# Shaping a minibinder against 7-alpha-hydroxysteroid dehydrogenase

Our target is 7-alpha-hydroxysteroid dehydrogenase from Bacteroidota, an enzyme that oxidizes bile acids.

The target sequence, possibly just one domain: MEESGYGSIVNITSMSSVDKEAAMSIYSSSKAALNHMAANLAYDFGPMGVRVNCVGTGATRTAALASVLTPEMEERMLRHTPLQRLGEVDDVARAVLFLASPAASWISGQVIFVNGGGRQTLD

The starting 63-residue minibinder: SSDGKLVVEIRMFDLNPDKKEPSEDVKEGWEAIYRYIVDFYGKDYEVTGEQKDNELIVRVYEK

In silico complex, binder last:
């Protein structure tokens, strides 16, 4: 990996945290598309020694979200988040760096949802 | 510069198919992730970012 030119490709998929609950069916359908994309890209790039993985995000506290966040809205988001807090950018960035690193050397073609255990399937 | 050896490529997409640009909270998250990556890799690497449409591409080059 280190000396091959292409080492790791990590695809991060995002959806507005404000709109995420209302668009859960779109997000769930997008999971199937992400699985297909990750598998296809990993297949295409694998012979070159390049790993490909995707990261899906959960409800993440950005400044934009914080500016409109109400207690009721936060309660609804946390109802679906087993770890009982909103995600932070650091949570996502650390997962991305892990997938990019040699610690993940046998991980390719995967979709990892960094969402505090949030729901990823149809309700 | 981008003359070094490319070792990591990170691509960020907005899943909302109805938008040609990322929403503000998505864009802020991407830029915060970008800065975290820059800080993590430090001076031994060059980190570049390119935004096109609803995608941000971050490349890490070994100096």
């Amino acid at each position: 990996m280190e000396e091959s030119g292409y080492g790791s490709i990590v695809n991060i998929t995002s959806m507005s945290s404000v709109d995420k609950e209302a668009a859960m069916s779109i997000y769930s359908s997008s999971k199937a598309a992400l699985n297909h994309m990750a598998a296809n890209l990993a297949y295409d790039f694998g012979p070159m020694g390049v790993r490909v993985n995707c990261v899906g995000t959960g409800a993440t506290r950005t400044a934009a979200l914080a500016s409109v966040l109400t207690p009721e809205m936060e309660e609804r988001m946390l109802r679906h988040t087993p770890l009982q807090r909103l995600g932070e950018v650091d949570d996502v960035a650390r997962a991305v760096l892990f997938l990019a690193s040699p610690a993940a050397s046998w991980i390719s073609g995967q979709v990892i949802f960094v969402n505090g255990g949030g729901r990823q399937t149809l309700d | 510069s981008s003359d070094g050896k490319l070792v990591v490529e990170i691509r960020m997409f907005d899943l909302n198919p109805d938008k040609k640009e990322p929403s503000e909270d998505v864009k802020e998250g991407w830029e915060a992730i970008y800065r975290y990556i820059v800080d993590f890799y430090g001076k031994d690497y060059e980190v570049t970012g390119e935004q096109k449409d609803n995608e941000l591409i971050v490349r890490v080059y070994e100096k």

The site centers on a target strand, Gly7 to Ser14, and a helix, Val89 to Ala100, with neighboring loops. The binder's first strand pairs with that strand, and its helix lies against that helix.

Nothing here is measured in a lab: structures are predicted, and a computed interface score decides each outcome. We compare every variant with the parent sequence, the best design up to that point. Replacements always refer to the binder.

## 1. Leu6Asp/Arg11Lys/Glu24Ile/Ile33Thr

In the starting binder, Arg11 makes backbone hydrogen bonds with target Val10 and Ile12, and Ile33 rests on target Val89 and Val92. Leu6 and Glu24 contribute little contact.

This variant is inferior by the score. The binder shifts, Thr33 moves to target Ala93 and Val96, and two strand pairings disappear. Polar threonine may suit this hydrophobic surface poorly.

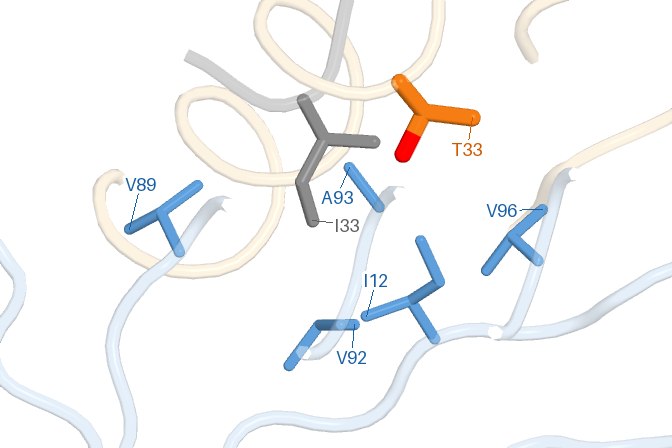
Ile33Thr near target Val89, Val92, Ala93 and Val96, with the old side chain gray, the new one orange and target residues blue. Here and below, any dashes link polar atoms that lie close in one sampled model; the text goes by what most predictions agree on, which may be fewer bonds.

## 2. Met12Glu/Asp53Gly

Met12, on the binder's first strand, lies against target Ile12. Asp53 is in a loop with no steady contact.

Predicted binding is much stronger, and this becomes the parent sequence. Glu12 keeps the packing and adds a hydrogen bond to target Ser14. That plausibly explains the gain, although Gly53 could help the loop turn.

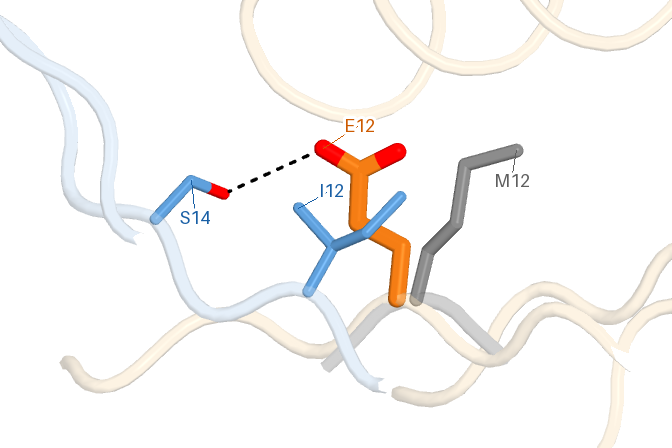
Met12Glu beside target Ile12 and Ser14.

## 3. Phe13Val/Glu24Asp/Val26Ala/Ala32Gly

Phe13 pairs with the target strand and covers its Thr13. In the binder helix, Ala32 meets target Val89, Val26 grazes target Ser14, and Glu24 is free.

The set is computed to be very unfavorable. Val13 keeps the backbone bonds but loses the packing, and Gly32 scarcely reaches the target. Smaller side chains probably leave gaps.

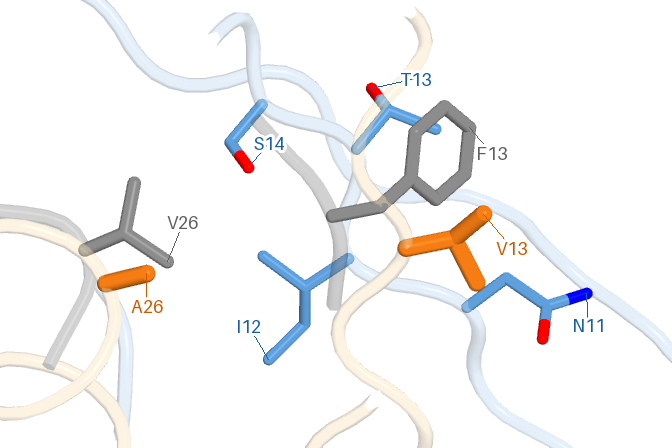
Phe13Val and Val26Ala by target Asn11 through Ser14.

## 4. Glu12Met/Leu15Gln/Tyr41Phe/Glu62Phe

Binder Glu12 and Glu62 hydrogen-bond to target Ser14 and Tyr6, respectively. Loop residue Leu15 sits against target Thr13, Tyr27 and Ser30, while Tyr41 brushes the target helix.

Here predicted binding is far weaker. Both glutamate hydrogen bonds vanish, and Gln15 loses target Tyr27. Giving up those polar anchors is a likely cost.

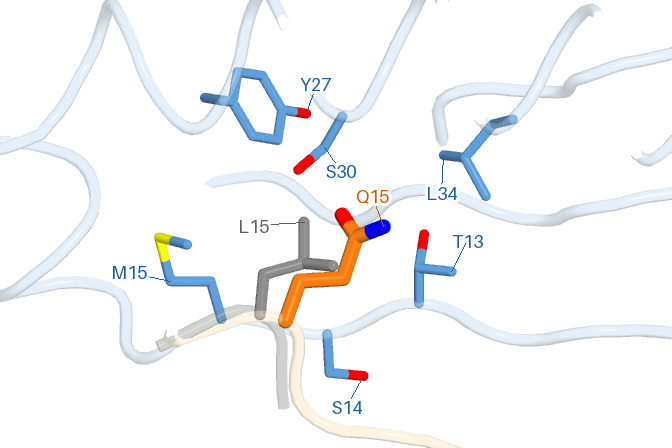
Leu15Gln among target Thr13, Met15, Tyr27 and Ser30.

## 5. Glu9Leu/Asp25Glu

Glu9 pairs through its backbone with target Ser8 and Val10. From the helix, Asp25 hydrogen-bonds to target Ser16, Ser17 and Thr62.

The pair is far inferior by the score, and no reliable binding arrangement emerges. Either the lost charge or the longer acid might be responsible.

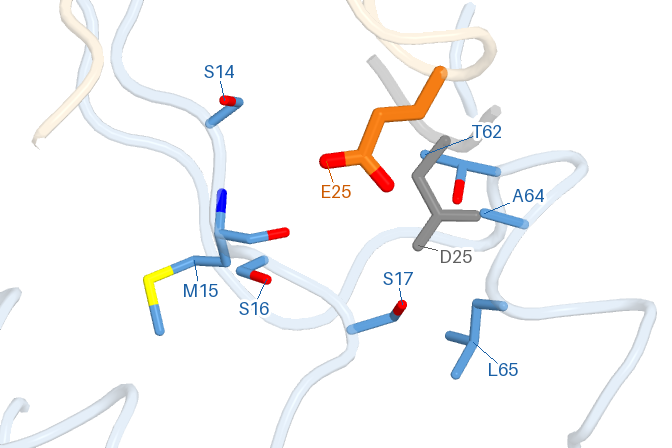
Asp25Glu near target Ser16, Ser17 and Thr62.

## 6. Glu12Lys/Asp25Arg

These two acids accept hydrogen bonds from target hydroxyls, Glu12 at Ser14 and Asp25 at Ser16 and Thr62.

Reversing both charges is computed to be unfavorable. Lys12 still touches target Ile12, and Arg25 target Thr62, but neither makes a hydrogen bond. Basic side chains are donors, so they probably cannot fill the same role.

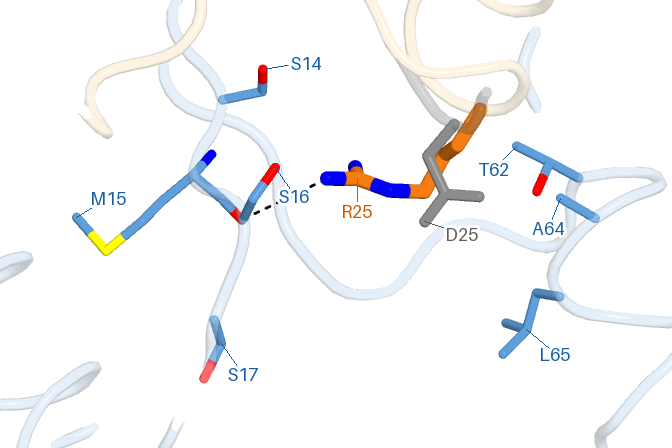
Asp25Arg near target Ser16, Ser17 and Thr62.

## 7. Glu9Tyr/Val26Ala/Glu28Asn/Phe40Val

Glu9 belongs to the strand pairing, and Val26 grazes target Ser14. Glu28 hydrogen-bonds to the backbone of target Ala63, and Phe40 covers target Leu97 and Ser101.

Predicted binding is much weaker, with no dependable placement of the binder. We cannot assign a cause, but position 9 has again lost its acid.

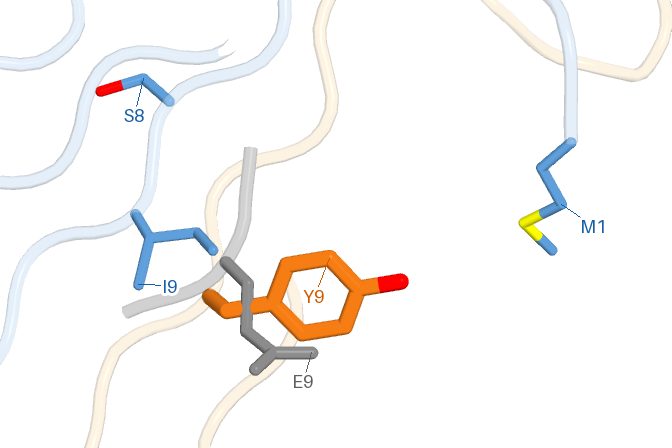
Glu9Tyr beside target Met1, Ser8 and Ile9.

## 8. Leu15Pro/Val26Met/Glu31Arg/Phe40Tyr

Leu15 contacts target Thr13, Tyr27 and Ser30 and forms a backbone bond with target Ser14. Phe40 covers target Leu97 and Ser101, while Val26 and Glu31 make little or no contact.

This variant is superior by the score and becomes the parent sequence. Pro15 gives up the backbone bond and settles on target Met15 and Ile26, and binder Asn16 also reaches Ile26. Tyr40 keeps the ring's contacts, and Met26 and Arg31 add none. Proline may stiffen the loop usefully, though its effect is not isolated.

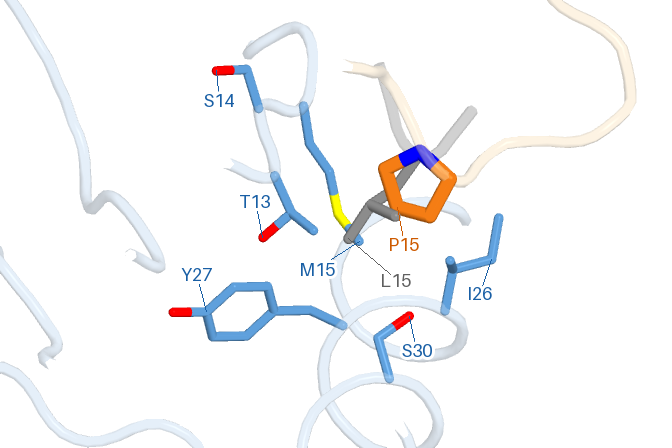
Leu15Pro among target Ser14, Met15, Ile26 and Tyr27.

## 9. Lys5Arg/Tyr36Glu

Lys5 hydrogen-bonds to target Ser4 and Tyr6. Tyr36 lies along the target helix, bonding to its Asp90 and Arg94.

Predicted binding is essentially unchanged, so we keep the parent sequence. Yet all those hydrogen bonds disappear, and Glu36 sits near the like charge of target Asp90. The contacts do not explain this tolerance.

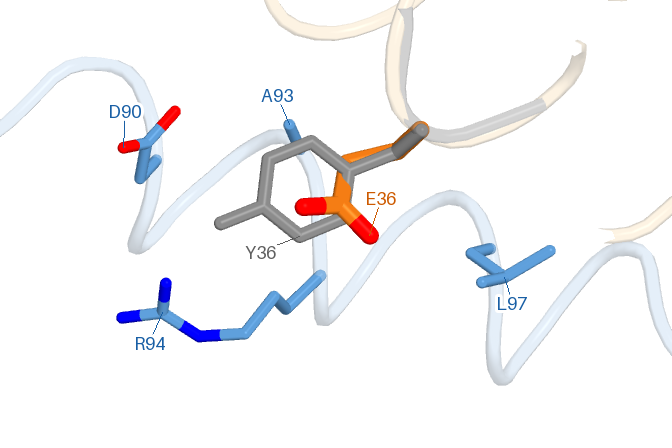
Tyr36Glu facing target Asp90, Ala93 and Arg94.

## 10. Ala32Pro/Glu62Ser

Ala32 touches target Val89, and Glu62, on the binder's third strand, hydrogen-bonds to target Tyr6.

These replacements are computed to be strongly unfavorable. Pro32 gains target Ala93, but Ser62 loses contact, and binder Phe13 loses its backbone bond to target Ile12. A proline inside the helix probably distorts it, and serine may be too short.

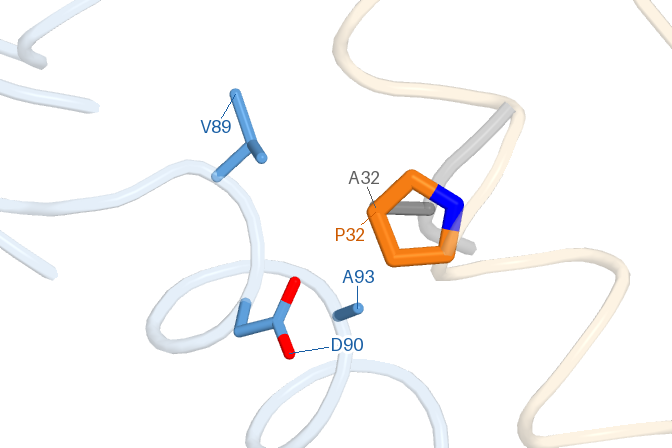
Ala32Pro facing target Val89, Asp90 and Ala93.

## 11. Glu9Arg/Glu12Asp/Phe13Met/Tyr40Glu

Glu9 and Phe13 pair with the target strand, Glu12 bonds to target Ser14, and Tyr40 covers target Leu97 and Ser101.

By the score, the result is far inferior. Arg9 keeps its pairing, but Asp12 and Met13 both lose their bonds to target Ser14, and Glu40 retains only target Leu97. Aspartate seems too short to stand in for glutamate here.

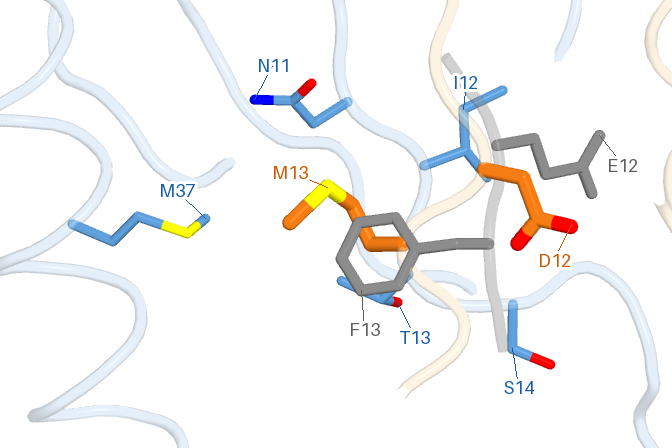
Phe13Met and Glu12Asp along target Asn11 through Ser14.

## 12. Phe13Val/Glu28Asp/Ile33Thr/Tyr36Val

Phe13 rests on target Ile12 and Thr13, and Glu28 bonds to target Ala63. Against the target helix, Ile33 meets Ala93 and Val96, and Tyr36 bonds to Asp90 and Arg94.

Predicted binding is weaker. Asp28 keeps its bond, and Val36 finds target Ala93 and Leu97, but Val13 and Thr33 lose packing. Since Tyr36 was expendable in variant 9, those two losses are the likelier cause.

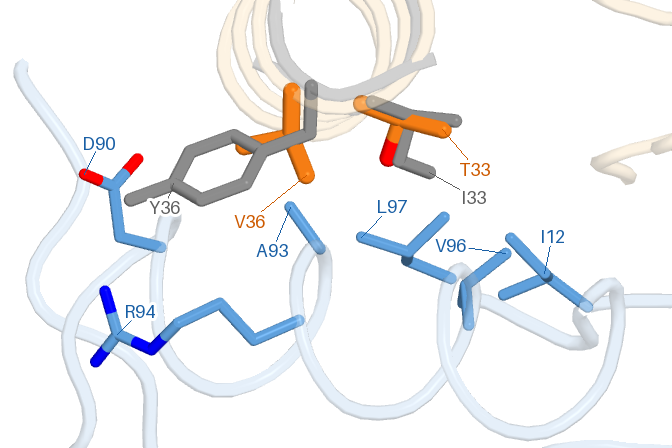
Tyr36Val and Ile33Thr facing target Ala93, Val96 and Leu97.

## 13. Val7Gly/Val8Ile/Glu28Phe/Tyr36Arg

Val7 pairs with target Ser8, and Val8 touches target Ala100. Glu28 bonds to target Ala63, and Tyr36 to target Asp90 and Arg94.

The combination is computed to be highly unfavorable, and the binder finds no convincing position. Glycine could loosen the strand, and phenylalanine cannot supply glutamate's hydrogen bond, but both explanations are guesses.

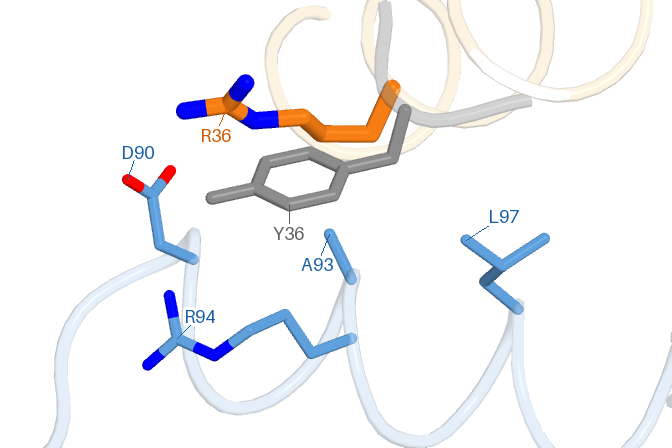
Tyr36Arg, laid onto the parent's pose, near target Asp90, Ala93 and Arg94.

## 14. Glu9Asp/Asp25Glu

Glu9 pairs with target Ser8 and Val10, while Asp25 now bonds only to target Thr62.

The score calls this about even, and the parent sequence stays. Asp9 preserves the pairing, and Glu25 hydrogen-bonds to target Ser17. Asp25Glu is thus tolerated here, which points toward Glu9Leu as the trouble in variant 5, although the parent differed.

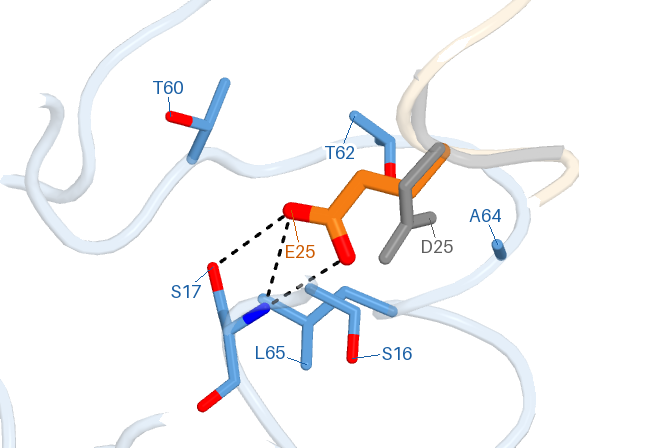
Asp25Glu near target Ser16, Ser17 and Thr62.

## 15. Ile10Leu/Pro15Glu/Lys19Tyr/Ile37Leu

Ile10 nestles among target Val10, Ile12 and Val96, and Ile37 meets target Leu97. In the binder loop, Pro15 touches target Met15 and Ile26, and Lys19 forms a salt bridge with target Asp19.

Predicted binding becomes far weaker. Leu10 loses target Ile12, and Leu37 hardly reaches Leu97. Glu15 and Tyr19 hydrogen-bond to target Ser30 and Asp19, apparently too little to offset the lost packing and salt bridge.

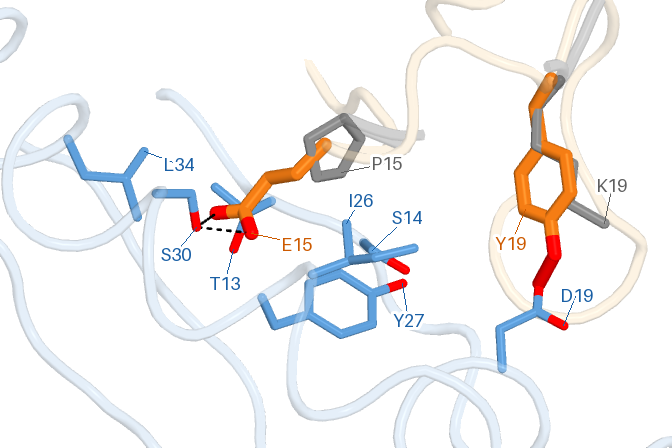
Pro15Glu and Lys19Tyr near target Asp19, Ile26 and Ser30.

## 16. Asp14Ile/Asn16Ile/Ile37Phe/Tyr41Leu

In the loop, Asp14 skims target Ser14 and Met15, and Asn16 touches target Ile26. Ile37 and, more lightly, Tyr41 meet target Leu97.

This variant is greatly inferior by the score and yields no trustworthy complex. The isoleucines may reshape the loop, or Phe37 may crowd the helices.

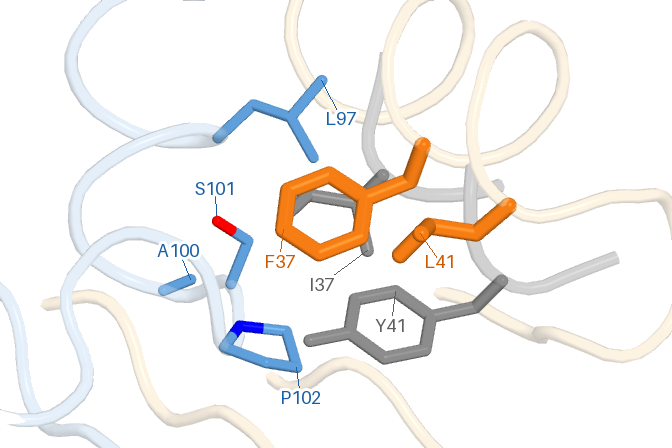
Ile37Phe and Tyr41Leu near target Leu97, Ala100, Ser101 and Pro102.

## 17. Glu9Ala/Glu12Leu/Phe13Trp/Ile37Phe

Glu9, Glu12 and Phe13 hold the target strand from Ser8 to Ser14, and Ile37 rests on target Leu97.

The change is computed to be very unfavorable. The binder shifts, and all three new strand residues lack the old hydrogen bonds. Trp13 packs on target Val10, Asn11 and Met37, and Phe37 gains target Ala100. The larger rings may pry the strands apart.

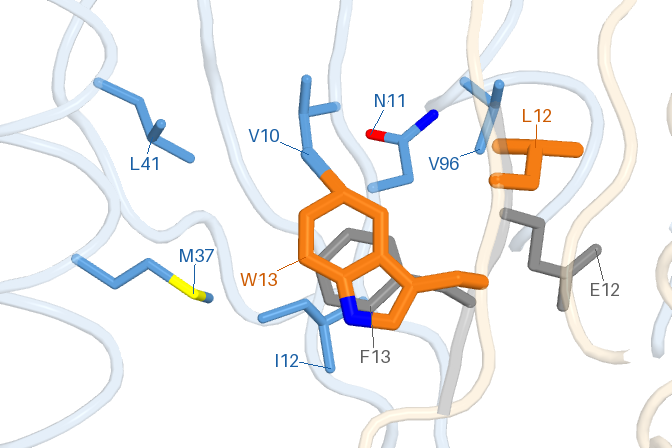
Phe13Trp and Glu12Leu, with the old binder laid onto the new pose, near target Val10, Asn11, Ile12 and Met37.

## 18. Pro17Arg/Ala32Gly

Pro17 in the loop lies on target Ile26, and Ala32 in the helix on target Val89.

Predicted binding is much weaker. Arg17 has no lasting contact, Gly32 only grazes Val89, and binder Pro15 loses target Met15. Both replacements remove small hydrophobic contacts and probably add flexibility.

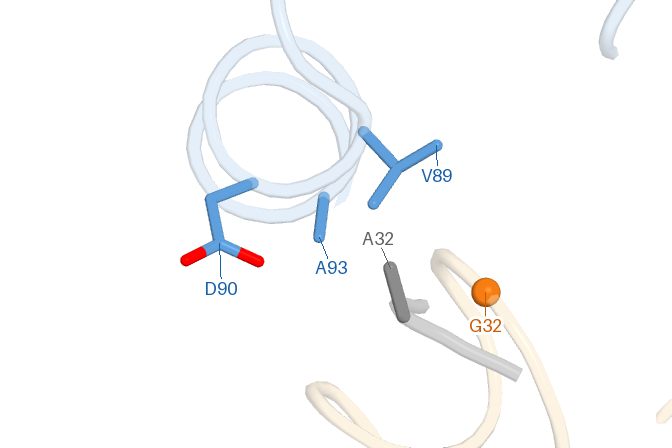
Ala32Gly facing target Val89, Asp90 and Ala93.

## What the predictions favor

The best design is variant 8, carrying Met12Glu/Leu15Pro/Val26Met/Glu31Arg/Phe40Tyr/Asp53Gly. Its interface is confidently modelled, and its predicted binding is far stronger than the start's.

Its sequence: SSDGKLVVEIREFDPNPDKKEPSEDMKEGWRAIYRYIVDYYGKDYEVTGEQKGNELIVRVYEK

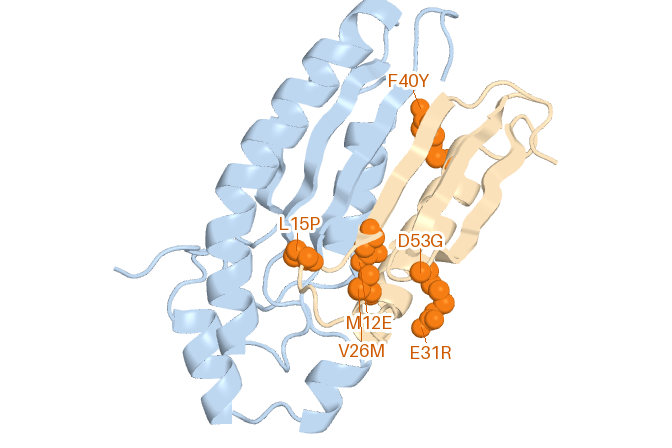
The final complex, with the target pale blue, the binder pale orange and side chains that differ from the start as orange spheres.

Because replacements came in groups, each preference is an inference. The predictions favor an intact backbone pairing between binder positions 7 to 13 and target Ser8 to Ser14. That binder strand does best with isoleucine at 10, glutamate at 12 to reach target Ser14, phenylalanine at 13, and an acid at 9, though the contacts do not explain that last preference.

In the binder loop, prolines at 15 and 17 suit target Ile26, and Lys19 complements target Asp19. The binder helix favors alanine at 32, isoleucines at 33 and 37, and an aromatic ring at 40, facing target Val89, Ala93, Val96 and Leu97. Acids at binder positions 25, 28 and 62 supply outlying hydrogen bonds, while positions 5 and 36 appear more forgiving.

The predictions argue against glycine or proline at binder position 32, threonine at 33, larger rings at 13 and 37, and any replacement that breaks the strand pairing.